Researcher: The target is a PucR C-terminal helix-turn-helix domain-containing protein from Mycobacteriaceae: MALEAPEQRDSNVRVFDDSMLGIAAVSAPEVTRKLSEITLGPFNALPSDERLILSETFAVWLDHNGSISEAAAALFCHPNTVRNRLRRIEEHTGRSLTAPRELAELCLAFEIAKRTAS

The starting 72-residue minibinder is: MSEKIEKIIKEAIERLEELIKEYEEAEKKAKSEEEGREIWKEFVKGILEQIKYLRKKLSKEEKKEEEEEEKQ

Structure prediction before any mutation:
């Protein structure tokens, strides 16, 4: 009668799973694209040369498993340059690159945006 | 966006949710800063692998749909 599973669910303090990923998973098809547009709107308003530099830095940083020092070496720049560029991505997307859910959401948003932008 | 493309995206979202849960559980059990850094690196690697897989599947499906439209 007393099942441990229901009591284990109470240890999950996130009663409201209203994250971008959770909303997209249960929503109509167009909602996923819309969430990507909202997340990237301010970033996409940046001048194109800045968007390219930030996007390249983000991609290289991911390729090196989130290592700033390895990304800086691959980009032939100082680690502080990489930090500043990543912080600018955070500022213009509203997503923290050190928060696991927000990083995953941002990566998904960038991939979806490639499909809707020419 | 086609129903097939949206299903592919939803499946990727589910896999990303699984990675996040696995990270959170492993991070709770980490006993040192070194172990925490390794768990984070594996998480970032896992995200990138899922995004690359998503990219591949989307590209295949978009190519199929483009070919079908050209037949009409």
């Amino acid at each position: 009668m007393a099942l441990e599973a229901p009591e284990q669910r109470d240890s999950n303090v996130r009663v409201f799973d209203d994250s971008m990923l959770g909303i997209a998973a249960v929503s109509a098809p167009e909602v996923t694209r819309k969430l990507s547009e909202i997340t990237l709107g301010p970033f996409n308003a940046l001048p194109s040369d800045e968007r390219l530099i930030l996007s390249e830095t983000f991609a290289v940083w991911l390729d090196h498993n989130g290592s700033i020092s390895e990304a800086a070496a691959a980009l032939f720049c100082h680690p502080n340059t990489v930090r500043n560029r990543l912080r600018r991505i955070e500022e213009h997307t509203g997503r923290s690159l050190t928060a696991p859910r927000e990083l995953a959401e941002l990566c998904l948003a960038f991939e979806i945006a490639k499909r809707t932008a020419s | 966006m086609s129903e097939k493309i949206e299903k592919i995206i939803k499946e990727a979202i589910e896999r990303l949710e699984e990675l996040i849960k696995e990270y959170e559980e492993a991070e709770k059990k980490a006993k040192s800063e070194e172990e925490g850094r390794e768990i984070w690196k594996e998480f970032v690697k896992g995200i990138l692998e899922q995004i690359k897989y998503l990219r591949k599947k989307l590209s295949k499906e978009e190519k199929k749909e483009e070919e079908e439209e050209e037949k009409q």

Where does it sit?

Modeller: Its two helices cover a largely nonpolar patch including the target's Leu21, Leu62, Pro100 and Leu108, bordered by Asp63, Arg101, Glu111 and Arg115. All structures and outcomes here are computed, with no binding measured. Three-letter names will mean target residues, and spelled-out names the binder's.

Researcher: The opening round swaps glutamate 17 to lysine, glutamate 24 to arginine and lysine 41 to arginine. Glutamate 17 pairs with Arg101, 24 has no steady partner, and 41 touches Asn65.

Modeller: Predicted binding is weaker. The salt bridge disappears and arginine 24 sits near Arg101, so charge repulsion probably contributes.

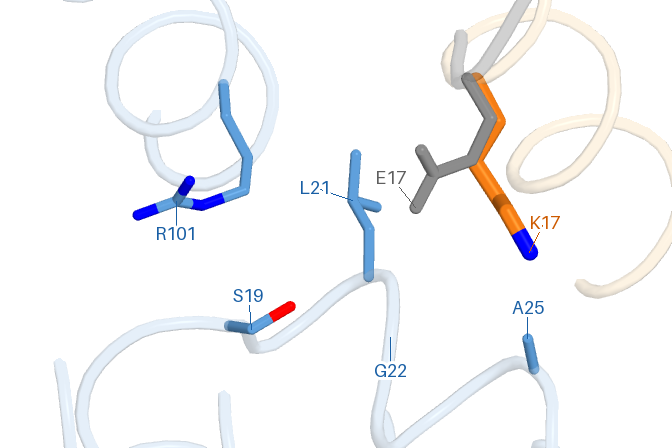
Glutamate 17 to lysine near Arg101, with old side chains gray, new ones orange and target residues blue. Throughout, dashed lines are the polar contacts of just the one model drawn; the discussion ignores those that don't recur across predictions.

Researcher: What about isoleucine 13 to leucine, tyrosine 23 to phenylalanine and valine 44 to alanine? They contact Leu21, Pro100 and Leu62, respectively.

Modeller: That ranks far worse. No reliable placement emerges, so contacts cannot explain why.

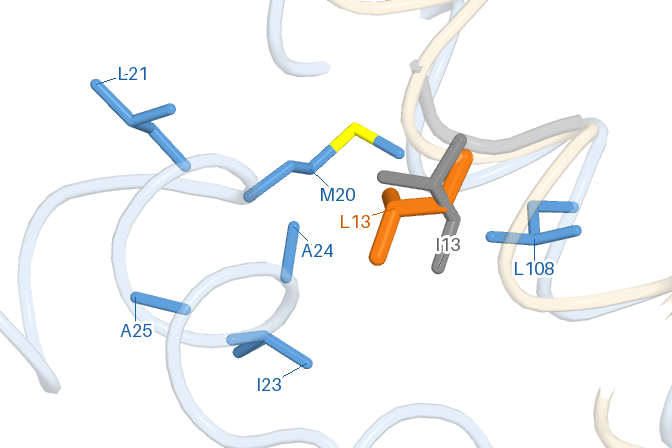
Isoleucine 13 to leucine near Leu21, Ala24 and Leu108.

Researcher: Next, isoleucine 13 to alanine, valine 44 to arginine and leucine 48 to phenylalanine. Leucine 48 lies against Leu62 and Asp63.

Modeller: The calculation favors this set, which becomes the baseline. Alanine meets Leu21 and Ala25, arginine reaches Leu103, and phenylalanine spreads across Trp61, Leu62, Asn65, Gly66, Leu103 and Cys107. The ring plausibly fills that surface better, though no swap is isolated.

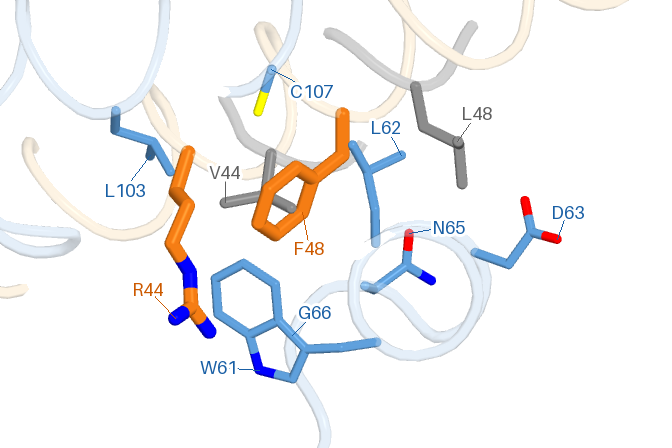
Leucine 48 to phenylalanine and valine 44 to arginine near Trp61, Leu62 and Leu103.

Researcher: Now glutamate 6 to tryptophan, phenylalanine 48 to tyrosine and arginine 55 to methionine? Glutamate 6 hydrogen-bonds to Thr32, and arginine 55 pairs with Asp63 and Glu111.

Modeller: These are predicted to destabilize the complex greatly. Tryptophan reaches Ile112, but tyrosine loses Trp61 and Cys107, and methionine cannot form salt bridges. Either loss could matter.

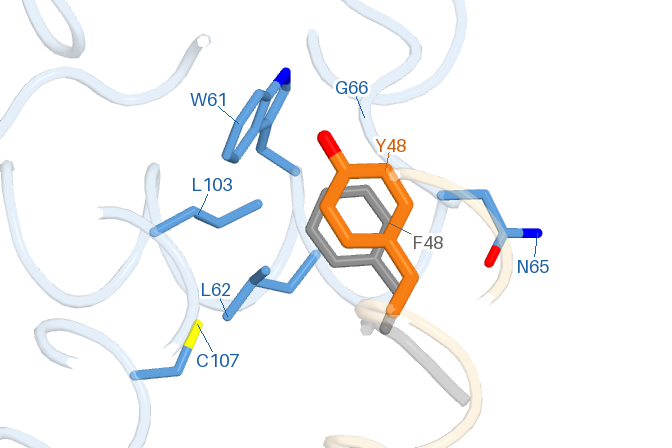
Phenylalanine 48 to tyrosine near Trp61 and Cys107.

Researcher: And isoleucine 20 to glutamate, isoleucine 51 to alanine and glutamate 62 to proline? The first touches Arg101 and Ala104, the second Leu62, Cys107 and Glu111, and the third pairs with Arg115.

Modeller: Predicted binding is much weaker. Glutamate 20 pairs with Arg101, but glutamate 17 stops doing so. Alanine loses Glu111, and proline gives up the Arg115 bridge. The new pairing apparently cannot compensate.

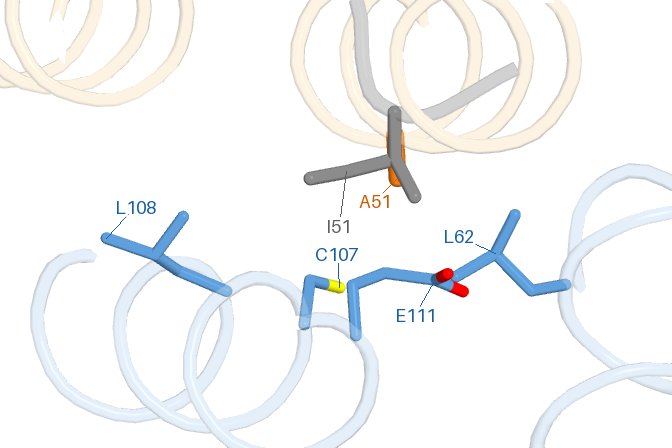
Isoleucine 51 to alanine near Leu62, Cys107 and Glu111.

Researcher: Consider glutamate 6 to tryptophan, phenylalanine 43 to tryptophan, arginine 44 to glutamate and lysine 52 to histidine. Phenylalanine 43 rests on Pro100, and lysine 52 hydrogen-bonds to Asp63 and Asn65.

Modeller: The design ranks worse. Histidine loses those bonds, and positions 43 and 44 lose steady contact, perhaps outweighing tryptophan 6's added packing.

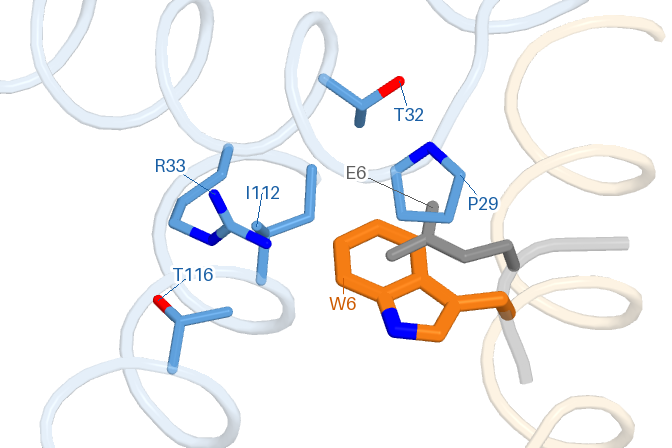
Glutamate 6 to tryptophan near Pro29, Thr32 and Ile112.

Researcher: How about glutamate 6 to phenylalanine, lysine 21 to glutamine and glutamine 72 to asparagine? Only position 6 has steady contacts, with Pro29 and Thr32.

Modeller: The ranking is essentially unchanged, so the baseline stays. The ring adds Ser27 and Ala28, possibly offset by the second helix losing packing on Leu103 and Cys107.

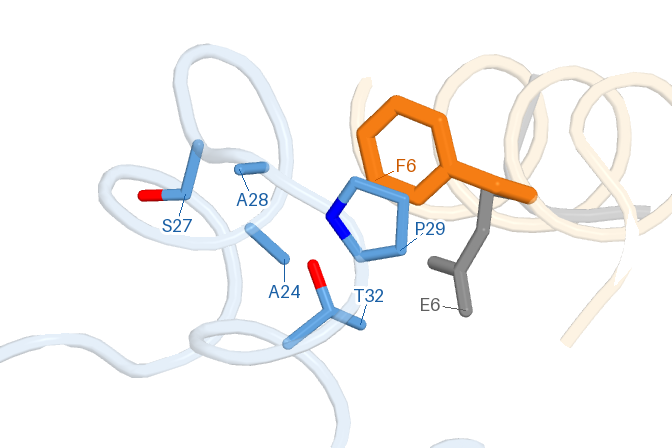
Glutamate 6 to phenylalanine near Ser27, Ala28, Pro29 and Thr32.

Researcher: Take alanine 13 to leucine, arginine 55 to valine and glutamate 62 to arginine. The alanine sits against Leu21 and Ala25, and the others make salt bridges.

Modeller: The calculation strongly disfavors them. Leucine trades Leu21 for Ala24 and Leu108, while the bridges to Asp63, Glu111 and Arg115 vanish. Lost charge pairing is a likely cost.

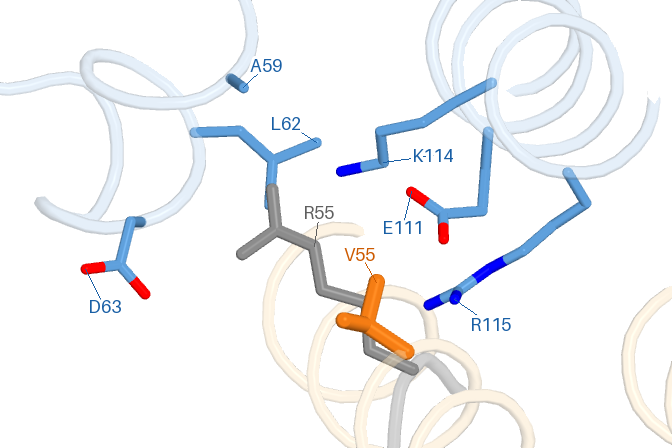
Arginine 55 to valine near Asp63 and Glu111.

Researcher: What of tryptophan 40 to tyrosine, phenylalanine 43 to leucine, isoleucine 47 to tryptophan and phenylalanine 48 to asparagine? The first pair cover Pro100, and the second share Cys107.

Modeller: It ranks far worse, with no dependable bound arrangement. Disrupted nonpolar packing is only a guess.

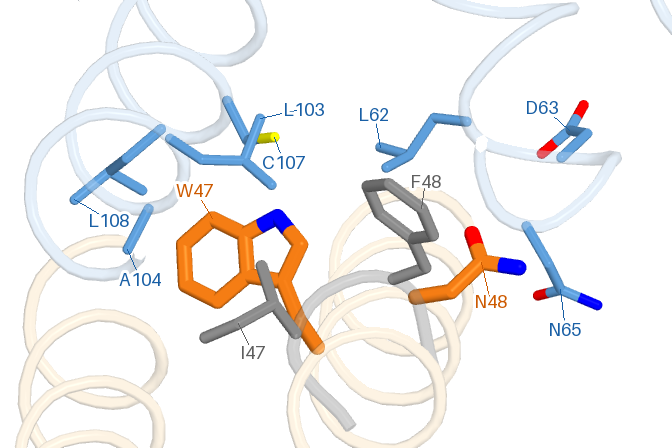
Phenylalanine 48 to asparagine and isoleucine 47 to tryptophan near Leu62, Ala104 and Cys107.

Researcher: Suppose we swap arginine 44 to phenylalanine, phenylalanine 48 to histidine, lysine 52 to histidine and arginine 55 to tryptophan. These span Leu103, Trp61, Asp63 and Glu111.

Modeller: Predicted binding is far weaker. Phenylalanine 44 takes over much of position 48's surface, and histidine 48 hydrogen-bonds to Asp63. However, 52 loses contact and 55 its salt bridges, which the relocated ring seemingly cannot offset.

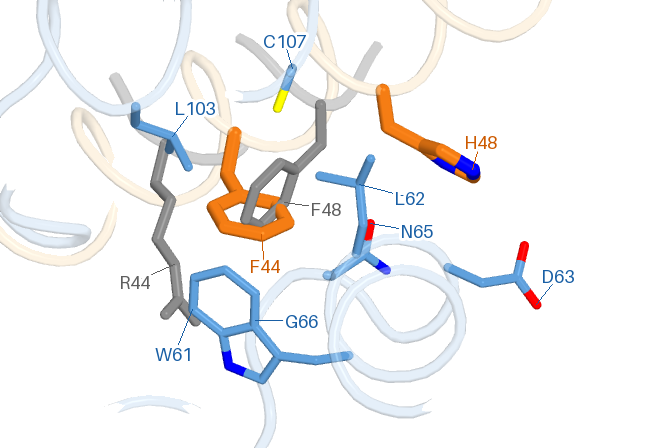
Phenylalanine 48 to histidine and arginine 44 to phenylalanine near Trp61, Leu62 and Asp63.

Researcher: Then glutamate 24 to tryptophan, tryptophan 40 to valine, phenylalanine 43 to tryptophan and arginine 44 to leucine? Position 24 grazes Arg101, and the others cover the stretch from Thr98 to Leu103.

Modeller: The set is predicted to destabilize the complex markedly. Valine keeps only Pro100, and the other replacements make little or no contact. Packing also thins at Ala104, Cys107 and Leu108, suggesting a wider loss of fit.

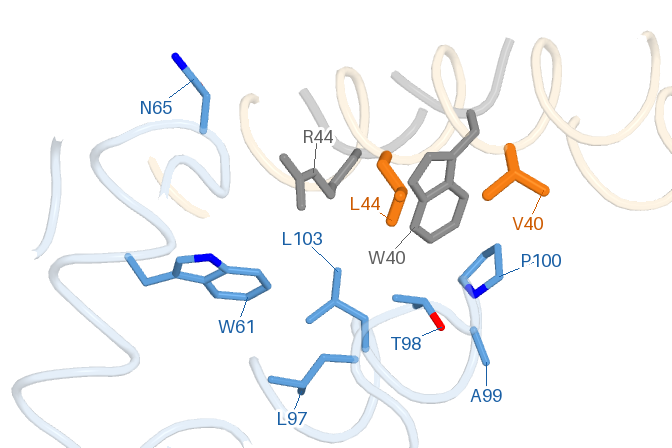
Tryptophan 40 to valine and arginine 44 to leucine near Pro100 and Leu103.

Researcher: And alanine 13 to glutamine, arginine 44 to leucine and glutamate 62 to arginine? Their partners include Leu21, Leu103 and Arg115, respectively.

Modeller: This ranks much worse. Glutamine brings a polar group against Leu108, leucine shifts to Asn65, and arginine 62 faces Arg115, despite bonding to Ser118. Repulsion and polar burial may both hurt.

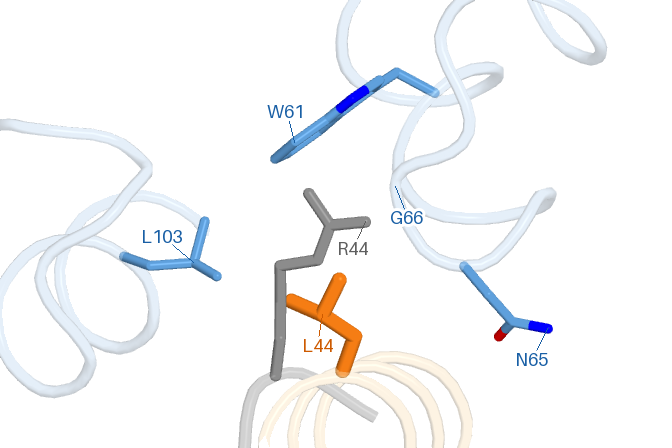
Arginine 44 to leucine near Asn65 and Leu103.

Researcher: Next are glutamate 6 to phenylalanine, lysine 10 to glutamine, isoleucine 20 to valine and lysine 52 to proline. Lysine 10 touches Ala25, isoleucine 20 meets Arg101 and Ala104, and lysine 52 bonds to Asp63 and Asn65.

Modeller: Predicted binding is stronger, making this the baseline. Phenylalanine covers Ser27, Ala28, Pro29 and Thr32, glutamine hydrogen-bonds to Ser27's backbone, and glutamate 17 gains a bond to Ser19. Valine keeps Arg101, while proline makes only slight contact. The first helix may seat better, although phenylalanine 6 brought no gain in its earlier combination.

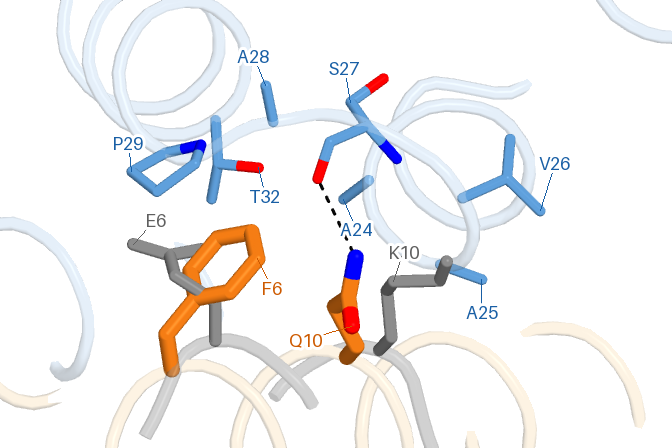
Glutamate 6 to phenylalanine and lysine 10 to glutamine near Ala25, Ser27 and Pro29.

Researcher: What about glutamate 14 to arginine, tryptophan 40 to threonine and phenylalanine 43 to threonine? Glutamate 14 brushes Ala25, and both rings touch Pro100.

Modeller: It ranks about level, and the baseline stands. Both threonines still meet Pro100, and arginine 44 bonds to Leu97's backbone. Large rings appear dispensable here.

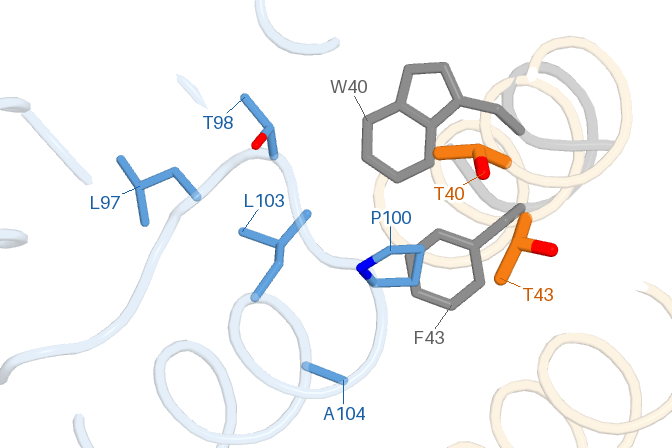
Tryptophan 40 to threonine and phenylalanine 43 to threonine near Pro100.

Researcher: Now glutamate 14 to asparagine, glutamate 17 to aspartate, phenylalanine 43 to leucine and leucine 54 to phenylalanine? Glutamate 17 links Ser19 and Arg101, while leucine 54 grazes Leu108 and Glu111.

Modeller: The calculation disfavors this round. Leucine 43 keeps Pro100, but phenylalanine 54 finds no steady partner. Aspartate loses both polar links, probably because it is too short.

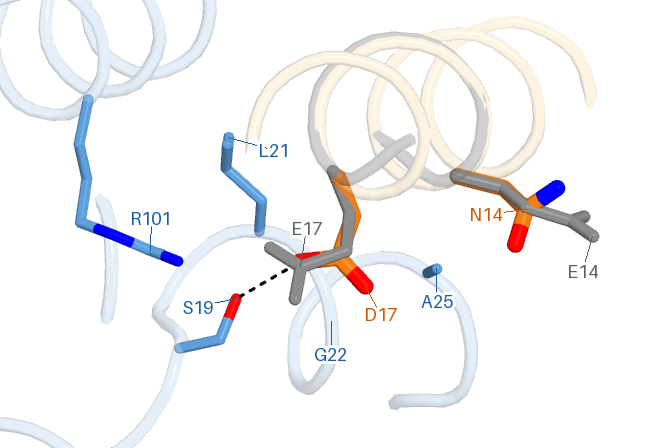
Glutamate 17 to aspartate and glutamate 14 to asparagine near Ser19, Ala25 and Arg101.

Researcher: Consider lysine 21 to leucine, isoleucine 47 to serine, phenylalanine 48 to leucine and leucine 58 to methionine. In order, they skim Arg101, touch Ala104, cover Trp61 and its neighbors, and meet Arg115.

Modeller: Predicted binding is much weaker. Positions 21 and 58 keep their partners, but serine loses contact and leucine 48 drops Trp61 and Gly66. Reduced central packing is the likely cause.

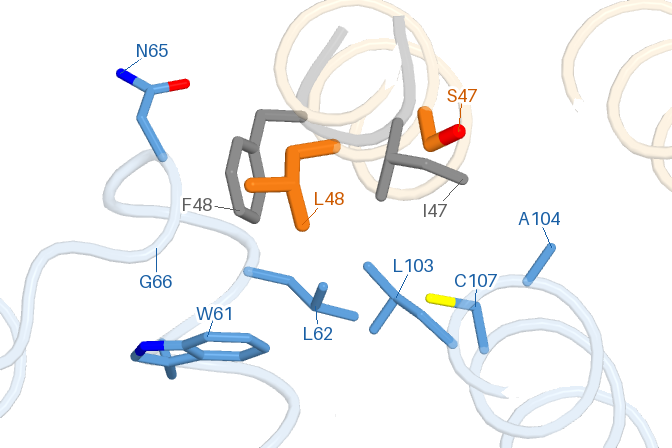
Phenylalanine 48 to leucine and isoleucine 47 to serine near Trp61, Leu62 and Ala104.

Researcher: And phenylalanine 6 to leucine, alanine 13 to valine and phenylalanine 43 to threonine? They lie against Ser27 through Pro29, Ala24 and Ala25, and Pro100, respectively.

Modeller: That ranks worse. Leucine retains only Pro29, while threonine keeps Pro100. Valine adds Leu21 and Leu108, but glutamate 17 loses Ser19, so the extra bulk may shift the helix.

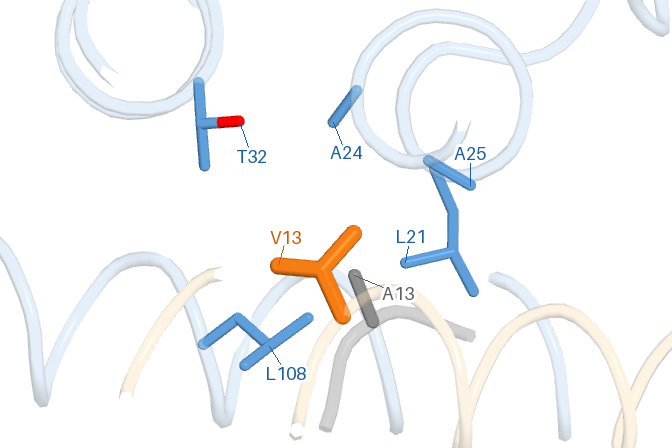
Alanine 13 to valine near Leu21, Ala24, Ala25 and Leu108.

Researcher: Which design comes out best overall?

Modeller: The one carrying phenylalanine 6, glutamine 10, alanine 13, valine 20, arginine 44, phenylalanine 48 and proline 52. It ranks better than the start, with a confidently predicted interface: MSEKIFKIIQEAAERLEELVKEYEEAEKKAKSEEEGREIWKEFRKGIFEQIPYLRKKLSKEEKKEEEEEEKQ

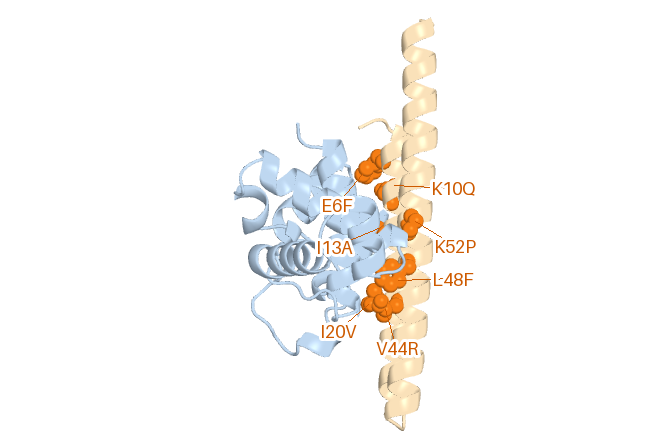
The final complex, with the target pale blue, the binder pale orange and changed side chains as orange spheres.

Researcher: So what does this target want?

Modeller: Since swaps come in groups, individual preferences are inferences. The predictions favor phenylalanine at 48 against Trp61 and Leu62, supported by isoleucines at 47 and 51. On the first helix, they favor phenylalanine at 6, a hydrogen-bonding glutamine at 10, a small residue at 13 and a nonpolar one at 20. Around the edge, they favor glutamate 17 for Arg101, arginine 55 for Asp63 and Glu111, and glutamate 62 for Arg115. Positions 40 and 43 can shrink while still touching Pro100. The calculation disfavors combinations that put positive charge beside Arg101 or Arg115, replace phenylalanine 48 or arginine 44, enlarge alanine 13, or remove those salt bridges.